Q: What is the target?

A: A bacterial protein containing a RuvB C-terminal winged helix domain, possibly shown as that domain alone. The site combines helix residues, including a phenylalanine and two threonines, with loops bearing two arginines.

Q: The binder is a nanobody, numbered sequentially rather than by an antibody scheme.

Target: MRRCGGDGTITLETARDALEMIQVDSMGLDHIDHKMLDSIIRNFRGGPVGLETIAATIGEESQTIEDVYEPYLLQIGFLQRTPRGRMVTEQAYRHMGIPYPKKQD

Starting nanobody: QVQLQESGGGLVQAGGSLRLSCAGSGRSLSLSQVAWFRQAPGKEREFVSSIWWEDGDPVYRDSVKGRFTIARDNAANAVYLQMNSLKPEDTAVYYCAAEGVEDSKLYWGQGTQVTVSS

How are changes judged?

A: Each trial is compared with the parent, the best design so far. Structures and binding outcomes are all predictions, with no affinity measurements behind them. Residues are the binder's unless assigned to the target.

Q: What does S32H+D55R+D57E+L106W do?

A: S32 has no stable contact, D55 and D57 form salt bridges with target R84 and R45 respectively, and L106 rests against target E52. Predicted binding is much weaker. No reliable pose emerges; R55 may repel the arginine that D55 attracts.

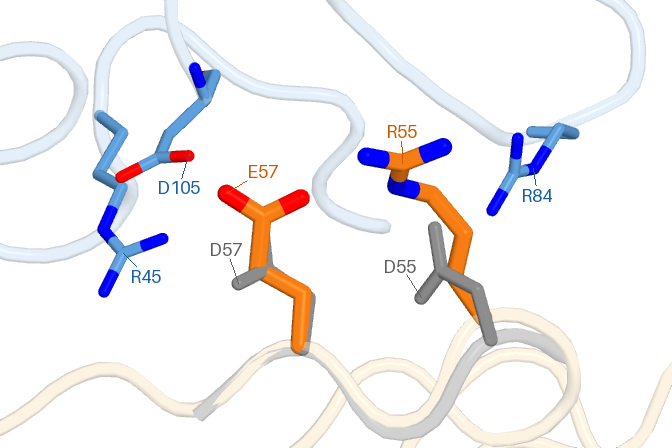
D55R+D57E overlaid on the parent's pose near target R45 and R84, with old side chains gray, new ones orange and target residues blue. The close-ups each come from a single predicted structure, whose polar contacts are dashed; some don't hold up in repeat predictions, and the text doesn't count them.

Q: And W52G+E99T?

A: W52, in CDR2, lies against target P48 and R84. E99, in CDR3, contacts target G50 and hydrogen-bonds to the target's E52 backbone and T53. The pair is predicted to be very damaging. Placement becomes uncertain, plausibly because both a broad ring and a charged hydrogen-bond acceptor disappear.

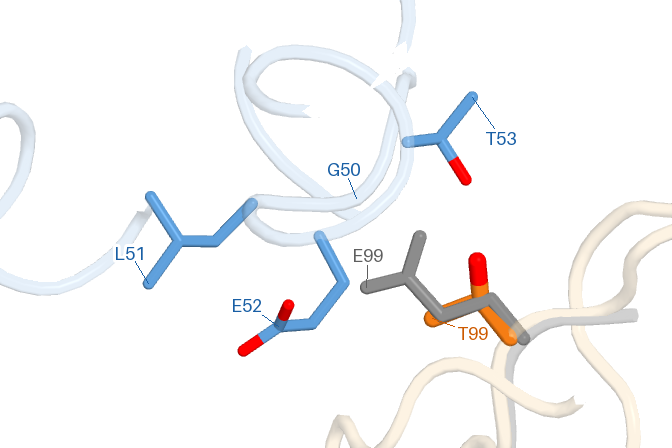
E99T overlaid on the parent's pose beside target G50, E52 and T53.

Q: How does D55Y+P58Y+V59I+S104G fare?

A: D55 pairs with target R84, P58's backbone bonds to target R45, V59 meets target N43 and F44, and S104 grazes target E52. The variant underperforms in silico. Its pose is unresolved, though tyrosine cannot replace D55's charge.

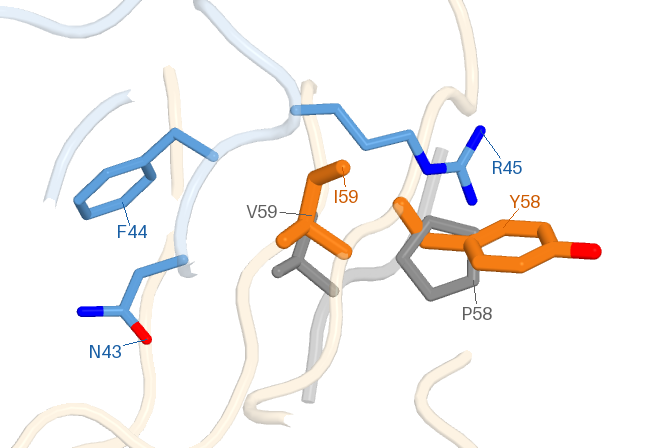
V59I+P58Y beside target N43, F44 and R45.

Q: What about E54Y+D57W+E99Q?

A: E54 brushes target R84, D57 pairs with target R45, and E99 bonds to target E52 and T53. This design is predicted to bind far worse. It finds no dependable placement, perhaps because three negative charges vanish from a binder facing arginines.

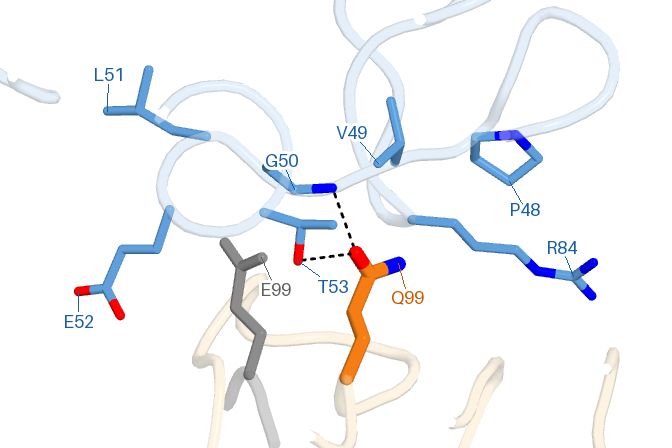
E99Q near target G50, E52 and T53.

Q: And V59K+E99H+S104F?

A: V59 sits against target N43 and F44, while E99 bonds to target T53 and S104 skims target E52. The result is far inferior by the score. With no trustworthy pose, one guess is that lysine suits the phenylalanine surface poorly, while histidine cannot imitate E99's carboxylate.

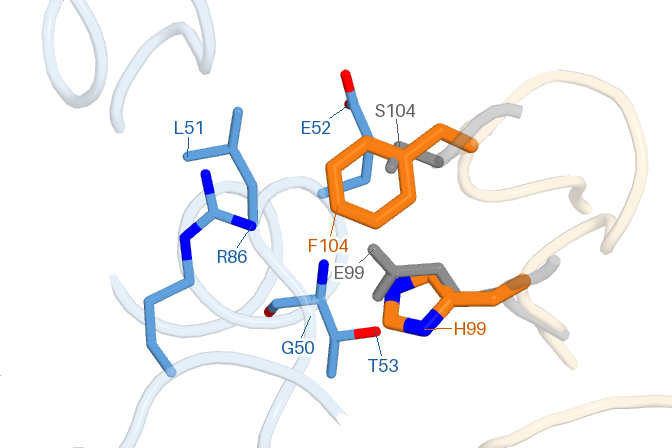
E99H+S104F overlaid on the parent's pose near target G50, E52 and T53.

Q: What comes of Q33D+E54P+D57E+V59L?

A: Q33, in CDR1, contacts target V49, E54 grazes target R84, D57 bridges to target R45, and V59 meets target N43 and F44. Predicted binding is weaker. D33 bonds to the target's G50 backbone and touches its T53, and E57 keeps the bridge. However, P54 has no lasting contact and L59 trades target N43 for target R45, either of which might contribute.

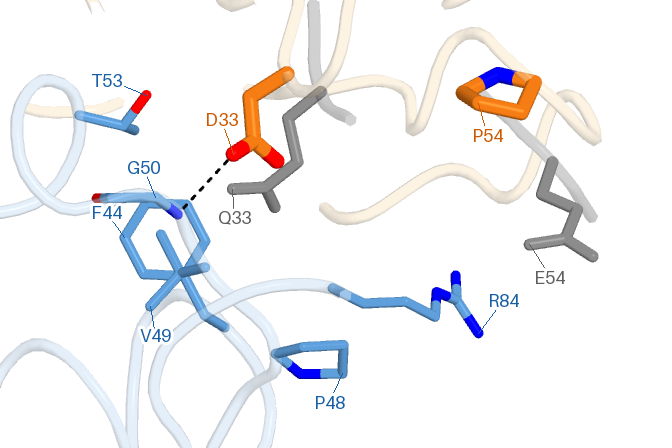
Q33D+E54P with target V49, G50, T53 and R84.

Q: What about L31F+W53F?

A: Neither L31 in CDR1 nor W53 in CDR2 touches the target consistently. The pair outperforms in silico and becomes the parent. Neither phenylalanine makes a stable contact, and E99 loses its bond to the target's E52 backbone, so contacts do not explain the gain.

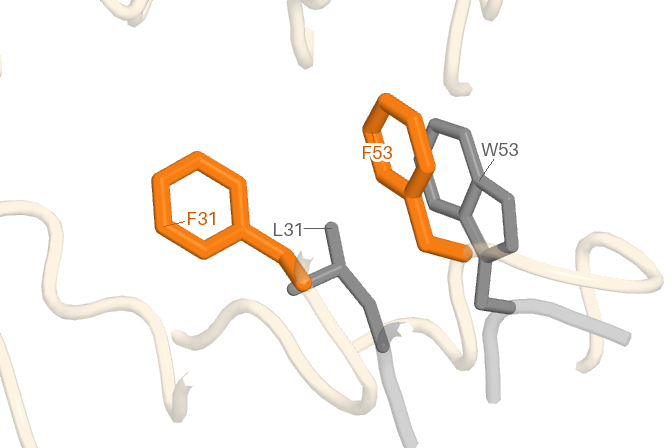
L31F+W53F, with no target residue near enough to draw.

Q: How does S50A+D55Y+E99L do?

A: S50, in CDR2, lightly touches target F44, D55 pairs with target R84, and E99 contacts target G50 and E52 and bonds to target T53. The combination is predicted to be severely damaging. No clear pose forms, possibly because neither acid's replacement can preserve its polar interaction.

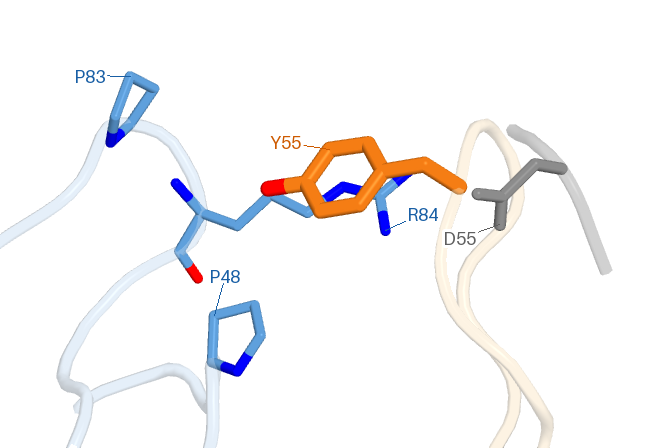
D55Y overlaid on the parent's pose near target P48, P83 and R84.

Q: And S50R+D55V+D57W+E99A?

A: S50 skims target F44, while D55, D57 and E99 engage target R84, R45 and T53 respectively. This variant underperforms badly in silico. Its position is uncertain; losing three carboxylates is a plausible cause that masks R50's own effect.

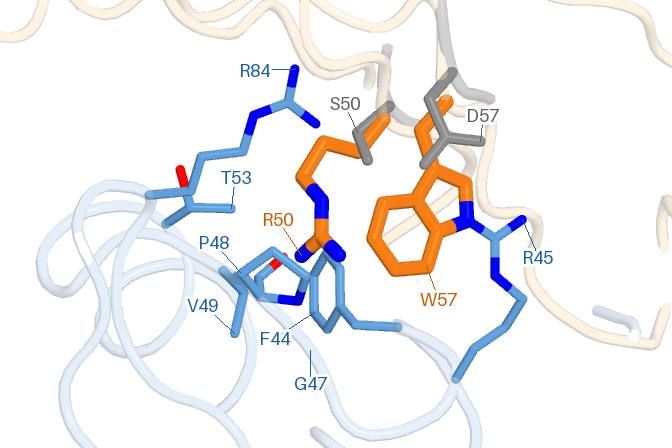
D57W+S50R overlaid on the parent's pose near target F44, R45 and P48.

Q: What does Q33E+P58A+S104G do?

A: In this parent, Q33 bonds to the target's G50 backbone and T53, P58's backbone bonds to target R45, and S104 brushes target E52. Predicted binding is much stronger, and all three carry forward. The new residues keep those contacts, and V59 gains target R45. W52 loses target P48, and E99's contacts fade. Charged E33 may accept hydrogen bonds better, but no change is isolated.

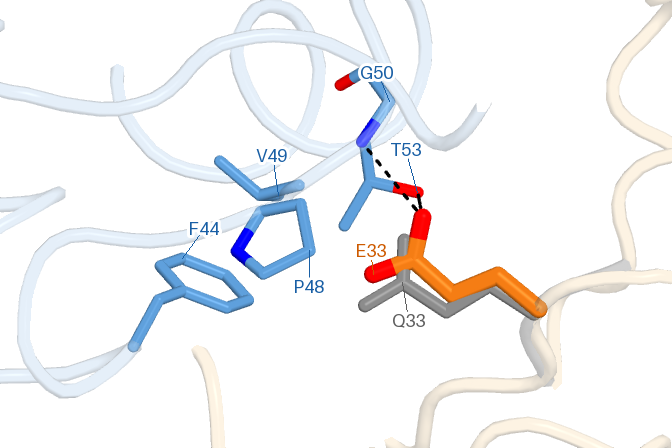
Q33E beside target V49, G50 and T53.

Q: What about S50G+D55N+A58Y+E99D?

A: S50 grazes target F44, D55 pairs with target R84, A58's backbone bonds to target R45, and E99 now only skims target G50 and T53. By the score, the variant is greatly inferior. No convincing pose appears. Asparagine keeps D55's shape without its charge, which may matter.

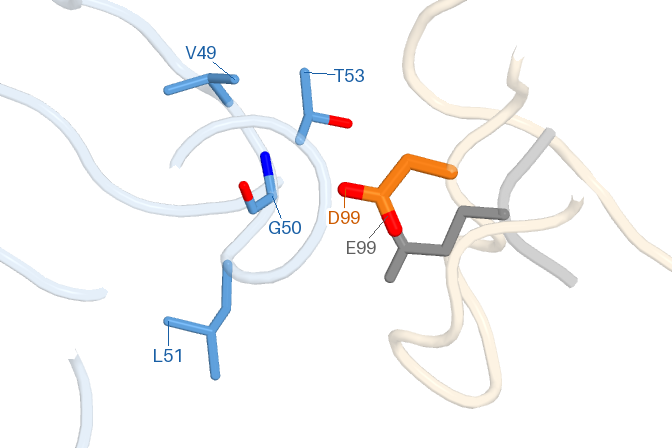
E99D near target V49, G50 and T53.

Q: And D57N+L106F?

A: D57 bridges to target R45, and L106, in CDR3, leans on target E52. The pair is predicted to bind much worse. F106 retains its contact, but N57 merely brushes target R84, and both A58 and V59 lose target R45. D57's charge probably holds that arginine where its neighbors can reach it.

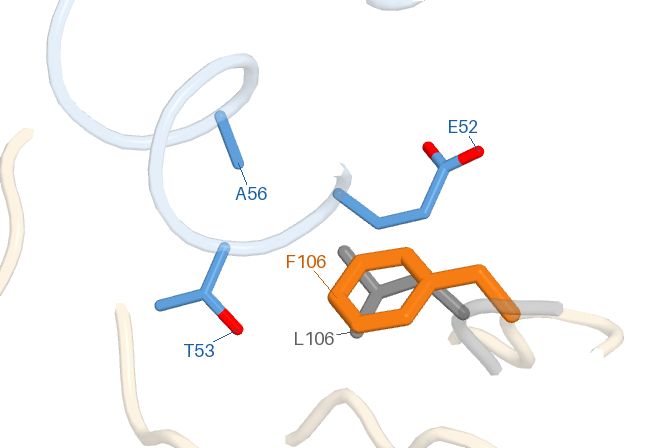
L106F beside target E52, T53 and A56.

Q: How does D55L+V59T+E99L+L106W fare?

A: D55 pairs with target R84, V59 covers target N43, F44 and R45, E99 grazes target G50 and T53, and L106 meets target E52. Predicted binding is far weaker. The pose is undetermined, perhaps reflecting a lost salt bridge and a polar threonine on a nonpolar patch.

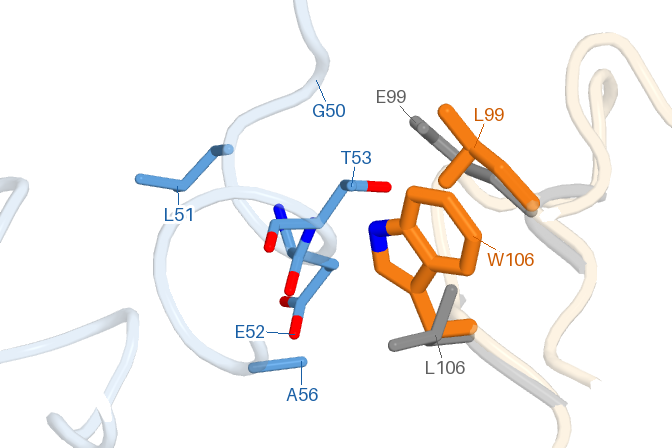
L106W+E99L overlaid on the parent's pose near target G50, E52, T53 and A56.

Q: What comes of A35L+W52M+D57T+L106P?

A: A35 lightly touches target T53, W52 rests on target R84, D57 pairs with target R45, and L106 contacts target E52. The set is predicted to be highly damaging. It has no settled pose. Both arginines lose a partner, and proline might distort CDR3.

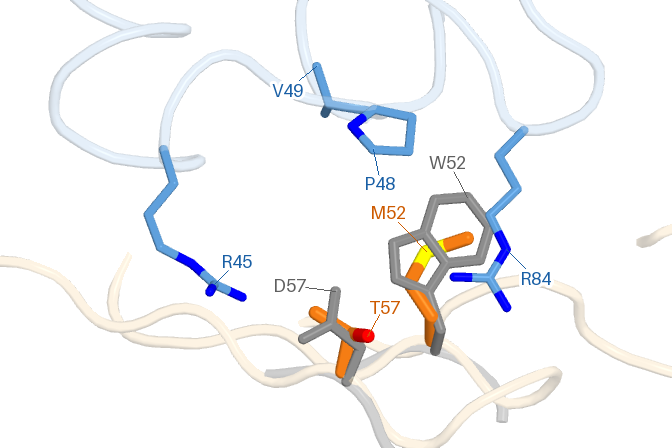
W52M+D57T overlaid on the parent's pose near target R45, P48 and R84.

Q: And D55K+E99K+G104T+L106Y?

A: D55 bridges to target R84, E99 skims target G50 and T53, G104 brushes target E52, and L106 lies against it. The design greatly underperforms in silico. No credible placement results, and two charge reversals facing an arginine-bearing site are likely contributors.

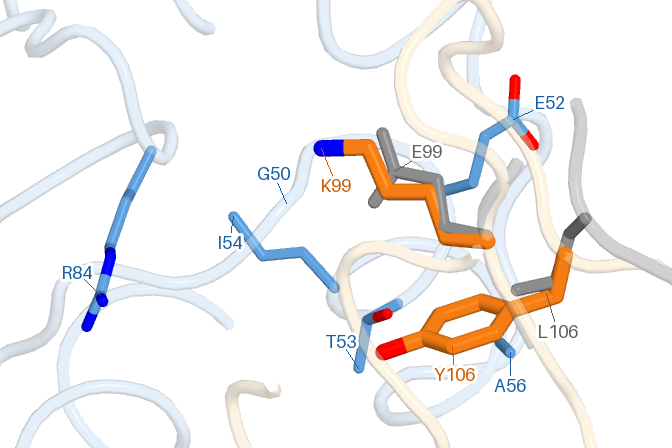
L106Y+E99K overlaid on the parent's pose near target G50, E52, T53 and A56.

Q: What does S28G+S50R+E54D+G100L do?

A: S28 and G100 lack stable contacts, S50 grazes target F44, and E54 forms a salt bridge with target R84 in this parent. The variant is superior by the score and becomes the parent. R50 lies against target F44 and bonds to the target's P48 backbone, D54 keeps the bridge, and W52 regains target P48. G28 and L100 stay clear of the target. Arginine's reach may help, though it accompanies a large loss in the earlier trial that removes three acids.

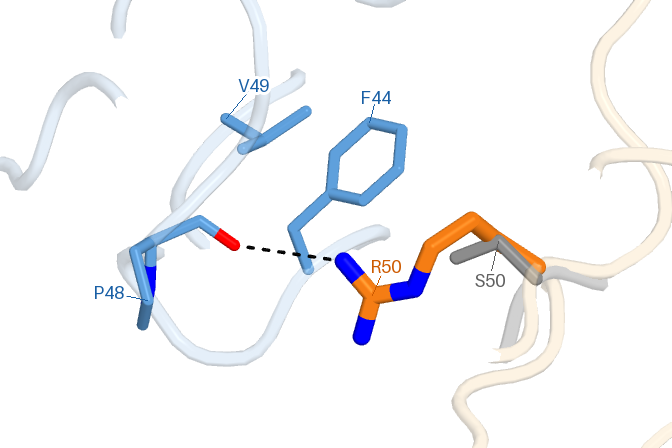
S50R beside target F44, P48 and V49.

Q: What about W52D+V59L?

A: W52 spans target P48 and R84, and V59 covers target N43, F44 and R45. This pair is predicted to bind far worse. D52 bridges to target R84 but leaves target P48, L59 loses target N43, and E33 loses its bond to target G50 and its packing against target T53. An extra salt bridge apparently cannot offset the poorer fit.

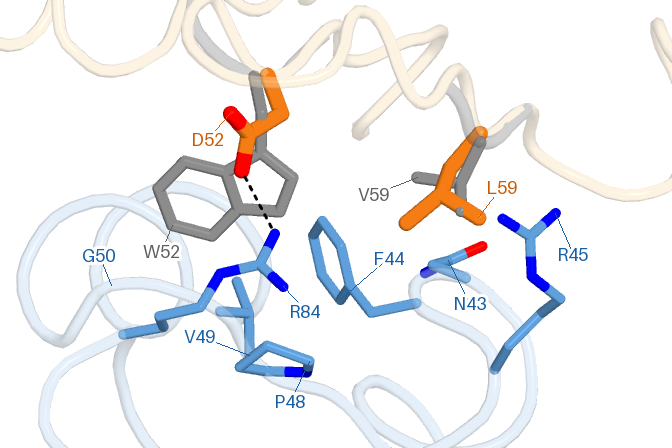
V59L+W52D near target N43, F44, R45, P48 and R84.

Q: And A58V+V59P+G104T?

A: A58's backbone bonds to target R45, V59 contacts target N43, F44 and R45, and G104 skims target E52. Predicted binding is considerably weaker. V58 only grazes target R45, P59 keeps just target F44, and T104 still skims target E52. E33 loses contacts with target G50 and T53, and framework F47 leaves target T57, suggesting that altered CDR2 geometry shifts the wider interface.

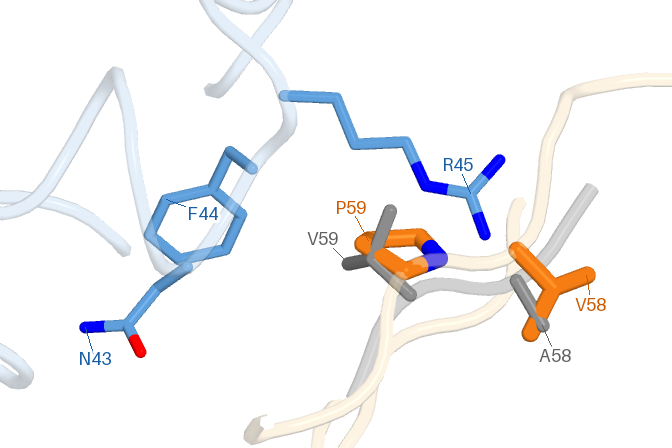
V59P+A58V beside target N43, F44 and R45.

Q: How does E33Q+F53Y+D54E fare?

A: E33 bonds to target G50 and T53, F53 has no stable contact, and D54 pairs with target R84. The changes are predicted to be tolerated, with about equal binding, and the parent stays. Q33 moves to target F44 and P48, while E99 takes over bonding to target G50 and T53. R50 switches its backbone bond from target P48 to target F44, which V59 leaves. E54 keeps its bridge, D55 loses its own, and Y53 remains uninvolved. These exchanges seem to balance.

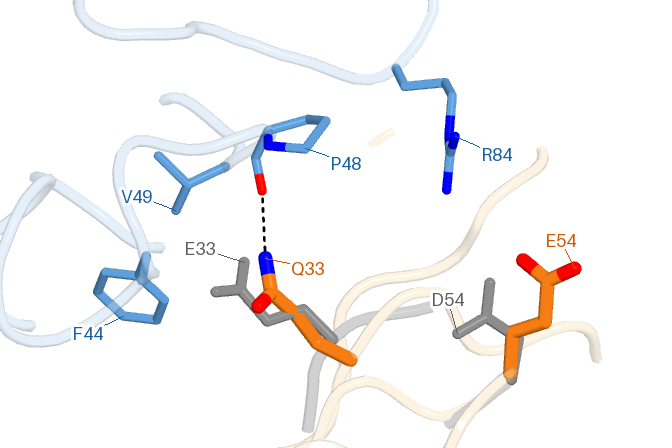
E33Q+D54E near target F44, P48, V49 and R84, with the old binder overlaid on the new pose.

Q: Which design is best overall?

A: The one combining L31F+W53F, Q33E+P58A+S104G and S28G+S50R+E54D+G100L. It is predicted to bind far better than the start, with a confidently modelled interface.

Its sequence: QVQLQESGGGLVQAGGSLRLSCAGSGRGLSFSEVAWFRQAPGKEREFVSRIWFDDGDAVYRDSVKGRFTIARDNAANAVYLQMNSLKPEDTAVYYCAAELVEDGKLYWGQGTQVTVSS

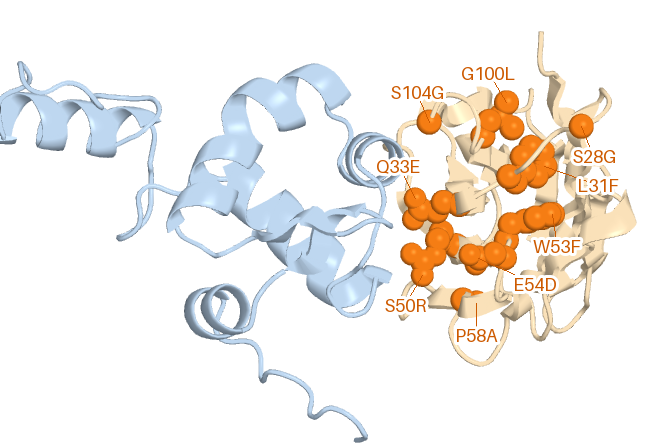
The final complex, with the target pale blue, the binder pale orange and side chains differing from the start as orange spheres.

Q: What does this target want from a binder?

A: The predictions favor acids facing its arginines: D57 for target R45, and D55 plus an acid at 54 for target R84. They favor aromatic W52 across target P48 and R84, long R50 reaching target F44 and P48, small A58 offering its backbone, and compact V59 against target N43, F44 and R45. Target G50 and T53 suit a hydrogen-bond acceptor, supplied by E33 or E99.

Nonpolar F37, F47 and W108 in the framework cover target N43, F44, A56 and T57 between them, and L106 meets target E52. The binder's E44 pairs with target K35, and the binder's R45 bonds to the target's A56 backbone. No trial varies these framework positions.

The predictions argue against removing or reversing the charge at 55 or 57, placing bulky residues at 58, and replacing W52, V59, L106 or E99, even where E99's contacts are faint. Every trial combines changes, so these are patterns rather than isolated effects.